# Side chains at the interface between a minibinder and a Paenibacillus regulator

The target is a helix-turn-helix transcriptional regulator from Paenibacillus sp. 481, or possibly one domain of it.

Target sequence: MIEPRNWLIRCRGSRTQIEVAQLSLIQRSSYSNIERGRRDPSVSVAKRIGQALGFQWQRFFEGSDAIDCDRVEAVLTRDKHSRLTNTTISL

The binder has 87 residues, arranged as a leading loop and three helices.

Starting binder: SNDDDEPVDVAEIIRETAQVVTRILAKLRARGKKRAMRLVRLEFSRFKNRLRAISRNKKLSNKQKQRNVGREIRRFFKRIRAIRRAA

Predicted starting complex, target first:
Amino acid sequence: MIEPRNWLIRCRGSRTQIEVAQLSLIQRSSYSNIERGRRDPSVSVAKRIGQALGFQWQRFFEGSDAIDCDRVEAVLTRDKHSRLTNTTISL
Amino acid sequence: SNDDDEPVDVAEIIRETAQVVTRILAKLRARGKKRAMRLVRLEFSRFKNRLRAISRNKKLSNKQKQRNVGREIRRFFKRIRAIRRAA
Repeated sequence: MIEPRNWLIRCRGSRTQIEVAQLSLIQRSSYSNIERGRRDPSVSVAKRIGQALGFQWQRFFEGSDAIDCDRVEAVLTRDKHSRLTNTTISL
Repeated sequence: SNDDDEPVDVAEIIRETAQVVTRILAKLRARGKKRAMRLVRLEFSRFKNRLRAISRNKKLSNKQKQRNVGREIRRFFKRIRAIRRAA
């Protein structure tokens, strides 16, 4: 079953799909299909949409029930320091 | 051709994905899920190695690298979701 990316609809906010497609340098039909969940973006397209709307592009690949992206995208102080301040994580 | 013909910057993808992994590990740490943290770190290490192998493969076109990297990213997050669900 195809589910729309509701998180992406929320990130788009008051912008039209045409506006987001133009900012992302893709066709509106391509953006619409991605937002509706009918198509997965390539990495390059995911990066452009994430840049246009202000979220980390990996959100496209984290699954429909990963809501942390909305909180991260909405926080005005989102940066690398927040993660390091809360925990010591080694990669 | 399409936008997927662009060169793939694997180092940038790894760096940006590490930020996401750091957030996941922080949430697992807050819940005391040490085994899940170890499994996430292992999967990320394997993911990095797989992406680097794709980047170094001279037989692959940029379009093929884009597709293979996309597949590895989807595989990685599928595995991460499974680890988190079991945690």

The site on the target spans the helical residues Val43, Ser44, Lys47, Arg48, Trp57, Gln58, Phe61 and Glu62, the loops beside them, and Ile89 and Leu91 in the tail. Every structure and binding effect described here comes from computation, not measurement. Each mutant is made from, and compared with, the template, meaning the best design so far.

## The rim near Gln56 and Arg48

The first mutant has methionine in place of Arg23, a residue of binder helix 1 that hydrogen-bonds to the target's Gln56. Predicted affinity after the substitution is essentially unchanged, so the template stays. Methionine only grazes Gln56, which suggests that this hydrogen bond is dispensable.

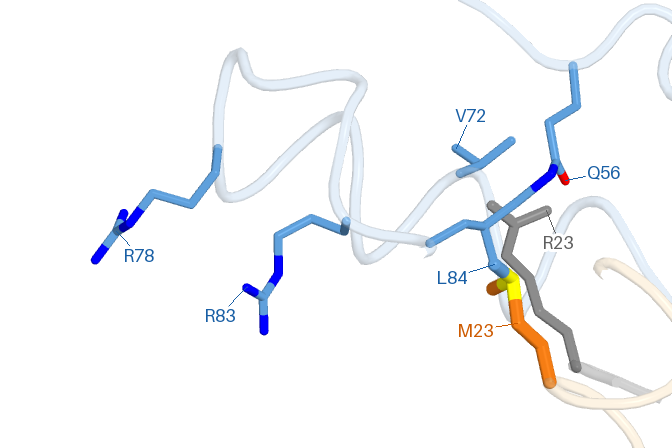
Methionine in place of Arg23 near target Gln56, with the old side chain gray, the new one orange and target residues blue. In every panel, a dashed line is a polar contact in that particular model; only those that persist from model to model count as bonds in the text.

Next come leucine in place of Asp3 and aspartate in place of Arg81. Asp3, in the binder's loop, forms a salt bridge with target Arg48, while Arg81, in helix 3, hydrogen-bonds to the backbone of target Phe61 and Glu62. My guess from the modelling is that the pair leaves binding about the same, and neither is kept. Leu3 rests against Arg48, and Asp81 bonds to the backbone of target Gly63. Both positions seem adaptable, though opposing effects could cancel.

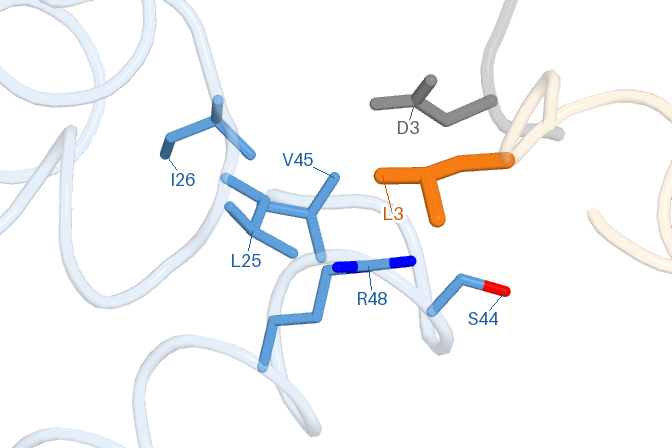
Leucine in place of Asp3, with target Ser44, Val45 and Arg48.

Another mutant combines asparagine in place of Asp3, the partner of target Arg48, with histidine in place of Arg29, which lies against target Thr87 from helix 1. The double change is predicted to be roughly neutral for binding and is set aside. Asn3 hydrogen-bonds to Arg48, and His29 has no lasting partner. Again, the salt bridge appears optional.

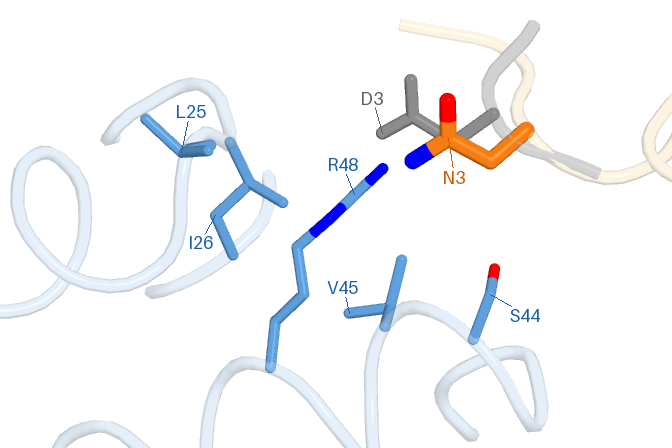
Asparagine in place of Asp3, beside target Ser44, Val45 and Arg48.

## Around Val43, Trp57 and Phe61

In binder helix 3, alanine goes in place of Gly70, which only brushes target Val43. Compared with the template, this mutant gives tighter predicted binding, and Ala70 is carried forward. The new methyl group just reaches target Phe61. So light a contact explains little; alanine may also steady the helix, since it favors that conformation far more than glycine does.

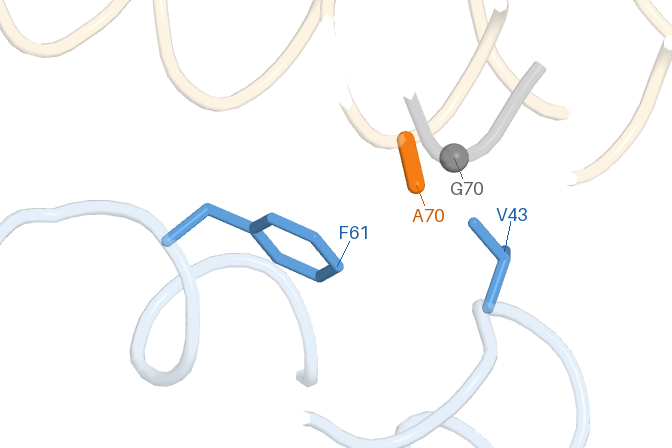
Alanine in place of Gly70, with target Val43 and Phe61.

Back in the binder's loop, glutamate is tried in place of Asp3, which has no stable target contact in the current template. Computed affinity is about the same, and Asp3 stays. The longer side chain reaches target Val45, but a contact from a presumably mobile loop may be worth little.

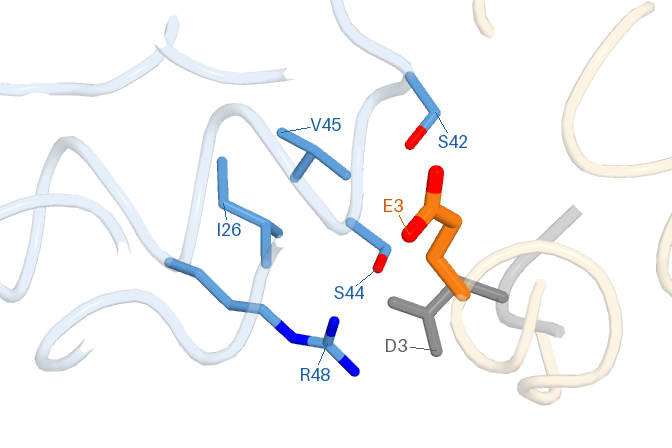
Glutamate in place of Asp3, near target Ser44, Val45 and Arg48.

Now phenylalanine goes in place of Ile13, which packs from binder helix 1 against target Val43 and Trp57. I expect from the calculation that this weakens binding greatly, so Ile13 remains. The mutant has no reliable bound arrangement, leaving no new contacts to read. A plausible explanation is that a space suited to isoleucine cannot hold a rigid ring, even a hydrophobic one.

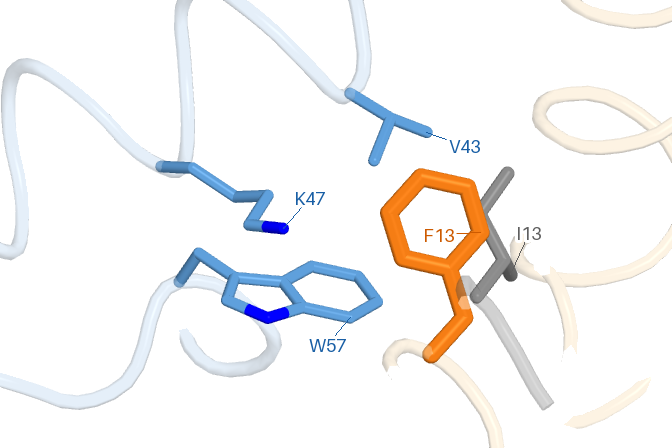
Phenylalanine in place of Ile13, with target Val43, Lys47 and Trp57.

The next substitution is leucine in place of Ile73, which sits in binder helix 3 against the rings of target Trp57 and Phe61. The change is predicted to help binding, and Leu73 joins the template. Leucine touches the same rings, and binder Gln66 gains a hydrogen bond to target Ser44. Leucine is the same size as isoleucine but branches farther from the backbone, which probably suits both the helix and this aromatic surface.

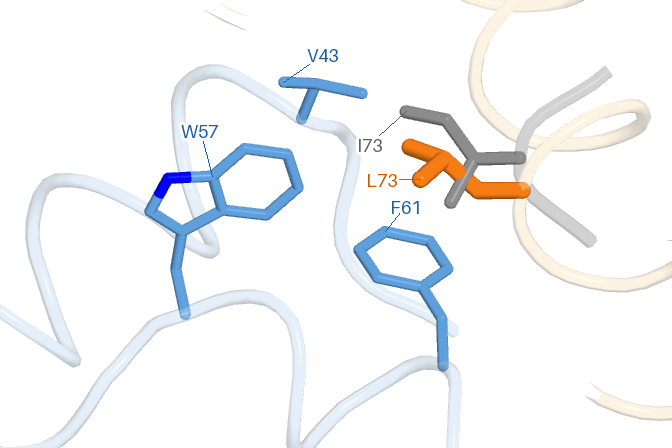
Leucine in place of Ile73, against target Val43, Trp57 and Phe61.

## Helix 2, the Phe61 region and the target's tail

In binder helix 2, alanine goes in place of Ser45, which makes no persistent contact with the target. Relative to the template, modelled binding is about equivalent, and serine is retained. Alanine is also out of contact, so the interface likely has little stake in this position.

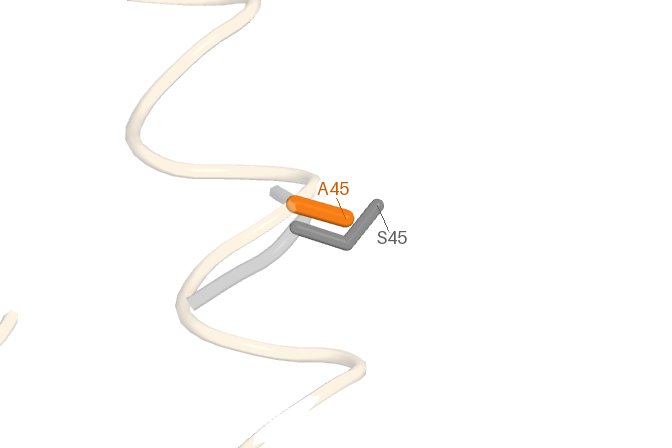
Alanine in place of Ser45, with no target residue close enough to be drawn.

Then comes histidine in place of Phe77, whose ring extends from binder helix 3 across target Gln58, Phe61 and Glu62. Predicted affinity is reduced, so the template keeps Phe77. Histidine meets the same residues, but the binder shifts. Despite some new contacts elsewhere, its Thr17 and Gln19 lose their hydrogen bonds to target Gln58 and Gln56, and its Val21 leaves target Leu91. The smaller, more polar ring seems to seat the binder less well.

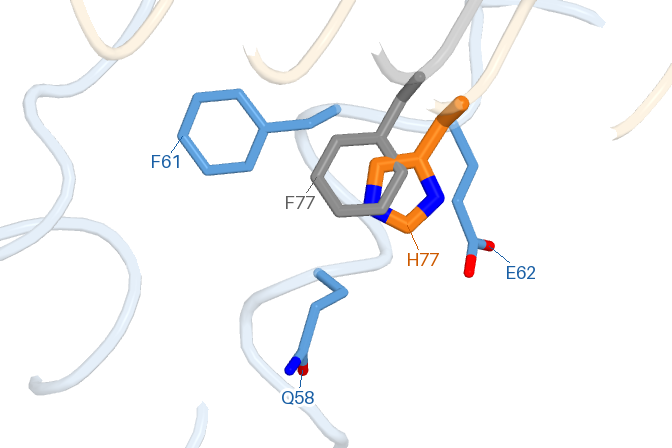
Histidine in place of Phe77, with target Gln58, Phe61 and Glu62.

Tyrosine is tried in place of binder Arg29, which in this template hydrogen-bonds to target Thr87. My reading of the prediction is that binding stays much as it was, and the template stands. Tyrosine leans on target Thr88, and binder Arg41 gains a bond to the backbone of target Ser90, while binder Glu6 loses one to target Ser44. These exchanges may simply balance.

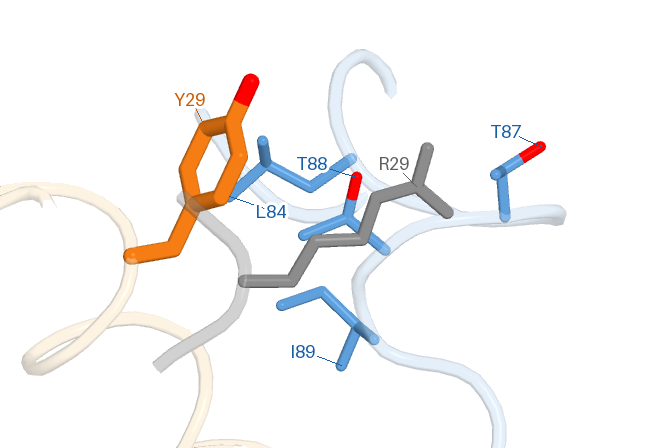
Tyrosine in place of Arg29, near target Thr87, Thr88 and Ile89.

Another mutant has leucine in place of Phe44, the helix 2 residue that packs against target Leu91. This change is predicted to hurt binding and is dropped. Leucine makes no stable target contact, binder Val21 also loses Leu91, and binder Gln19 loses its bond to target Gln56. The ring probably supplies the reach needed to hold the target's tail alongside Val21.

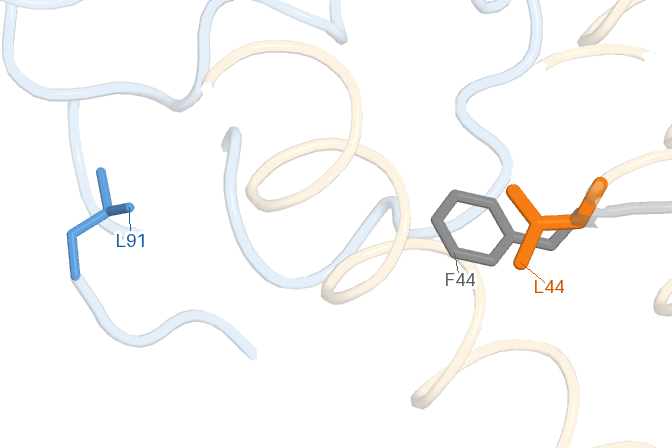
Leucine in place of Phe44, beside target Leu91.

Leucine also goes in place of binder Phe77, which covers target Gln58, Phe61 and Glu62. Against the template, the mutant shows looser computed binding, and Phe77 stays. Leucine keeps Phe61 and Glu62 but not Gln58. The binder moves, and its Gln19, Val20 and Val21 lose their respective contacts with target Gln56, Gln58 and Leu91. Taken with histidine, this suggests that the position needs a broad nonpolar ring.

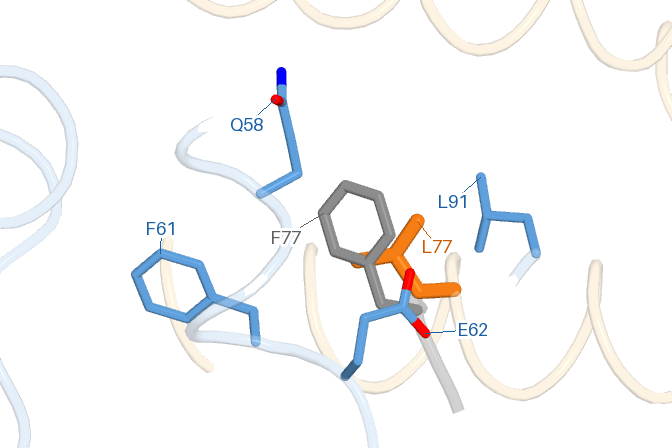
Leucine in place of Phe77, with target Gln58, Phe61, Glu62 and Leu91.

## Polar contacts at Ser44 and Gln56

The next mutant pairs glutamate in place of Asp3, still without a firm target partner, with aspartate in place of Gln66, which hydrogen-bonds from binder helix 3 to target Ser44. Predicted affinity is improved, and both substitutions enter the template.

Glu3 stays unengaged, whereas Asp66 nestles against target Ser42 and Val43 and hydrogen-bonds to the backbone of Val43 and Ser44. Binder Val69 now packs against Val43 and binder Arg81 against target Gly63, although binder Glu16 loses its salt bridge to target Lys47. Since Glu3 alone made little difference earlier, Asp66 is the likely cause. Val43 and Ser44 begin a target helix, where exposed backbone NH groups and a partial positive charge should suit a short acidic side chain.

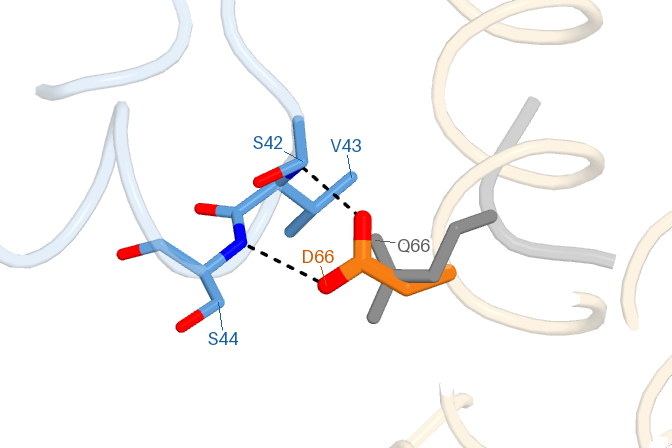
Aspartate in place of Gln66, with target Ser42, Val43 and Ser44.

In binder helix 1, glutamate goes in place of Gln19, which hydrogen-bonds to target Gln56. My guess, going by the model, is that binding is left about unchanged, so Gln19 stays. Glutamate bonds to Gln56 too, presumably because that residue's amide can donate to either side chain.

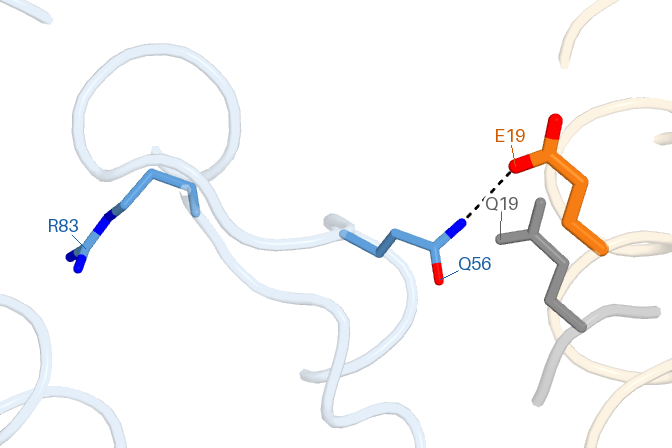
Glutamate in place of Gln19, near target Gln56 and Arg83.

## The aromatic face and its borders

Glutamine now returns in place of binder Asp66, which holds the backbone of target Val43 and Ser44, together with arginine in place of binder Leu73, which lies on target Trp57 and Phe61. The combined change is predicted to hurt binding severely and is discarded. No dependable bound structure emerges. Losing the backbone bonds and pushing a charge into nonpolar packing could both contribute, and this mutant cannot separate them.

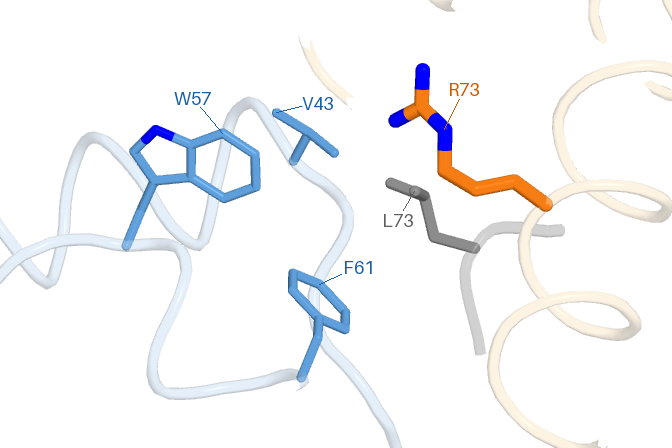
Arginine in place of Leu73, with target Val43, Trp57 and Phe61.

Asparagine is then put in place of both Leu25 and Phe77 of the binder. Leu25, in helix 1, packs against target Ile89, and Phe77 currently against target Phe61 and Glu62. Compared with the template, the pair produces far looser predicted binding, and neither is adopted. Asn25 loses touch with the target, while Asn77 hydrogen-bonds to the backbone of Phe61. The binder shifts, gaining some contacts but losing those of its Thr17, Gln19 and Val20 with target Gln56 and Gln58. Small polar groups seem poor replacements for this packing, though each one's share is unknown.

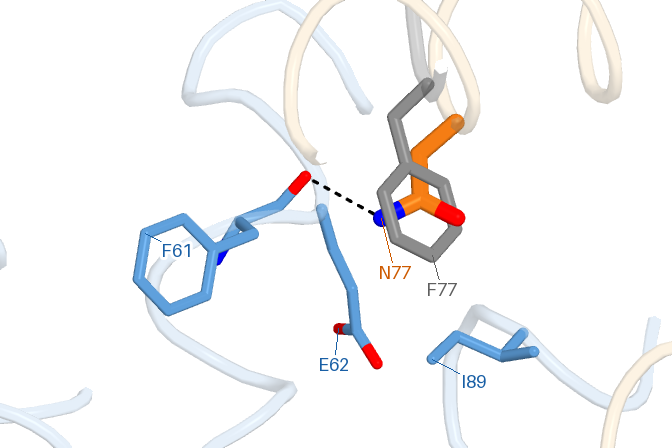
Asparagine in place of Phe77, near target Phe61, Glu62 and Ile89.

A further mutant has glutamate in place of binder Val21, which touches target Leu91, and phenylalanine in place of binder Leu73, which rests on target Trp57 and Phe61. Computed affinity is sharply reduced, and the template is kept. Glu21 finds no stable partner. Phe73 retains both rings and adds target Gln58, but the binder is displaced, its Arg74 coming off Phe61 and its Arg81 off target Gly63. Crowding at position 73, charge beside Leu91, or both may be responsible.

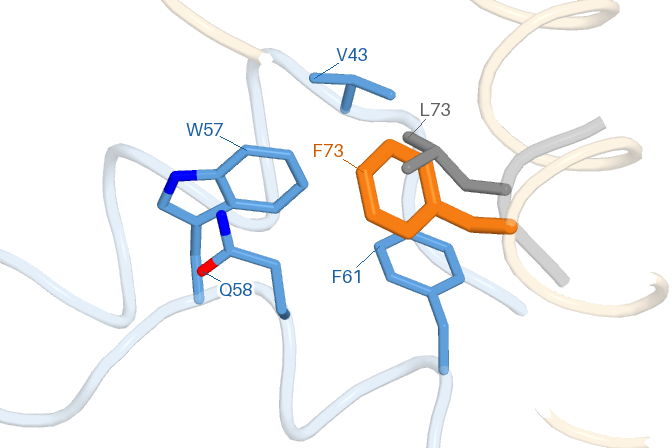
Phenylalanine in place of Leu73, with target Val43, Trp57, Gln58 and Phe61.

Glutamate is also tried in place of both Gln19 and Arg23, the binder residues that hydrogen-bond to target Gln56. I expect from the model that binding stays about the same, and the template holds. Glu23 bonds to Gln56, while Glu19 scarcely meets it. Elsewhere, binder Glu16 regains its salt bridge with target Lys47, and binder Arg81 slips off target Gly63. This edge appears tolerant even of a charge reversal.

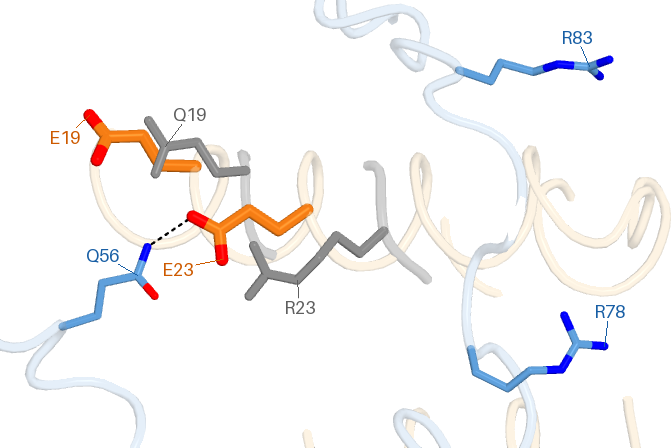
Glutamate in place of both Arg23 and Gln19, with target Gln56, Arg78 and Arg83.

## What this target wants

The best design carries glutamate in place of Asp3, aspartate in place of Gln66, alanine in place of Gly70 and leucine in place of Ile73. It is predicted to bind far better than the starting design, with a confidently modelled interface.

Final binder: SNEDDEPVDVAEIIRETAQVVTRILAKLRARGKKRAMRLVRLEFSRFKNRLRAISRNKKLSNKQKDRNVARELRRFFKRIRAIRRAA

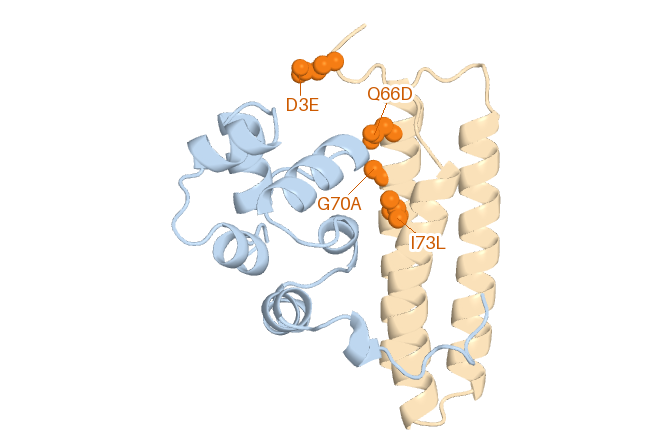
The whole final complex, with the target pale blue, the binder pale orange and the side chains that differ from the start as orange spheres.

The predictions favor closely fitted nonpolar side chains over the target's Val43, Trp57 and Phe61: isoleucine at binder position 13, alanine at 70, leucine at 73 and phenylalanine at 77. They also favor aspartate at binder position 66, facing the backbone of target Val43 and Ser44, and phenylalanine at 44, against target Leu91. Binder Val21 and Leu25 look worth keeping for the target's tail, although they are only tested in paired substitutions. Binder positions 3, 19, 23, 29, 45 and 81 appear permissive for the residues tried.

The predictions argue against a bulky ring at binder position 13 and against smaller or more polar replacements for Phe77 or a smaller one for Phe44. With less certainty, they also discourage charge or extra bulk at 73 and polar residues at 21 and 25.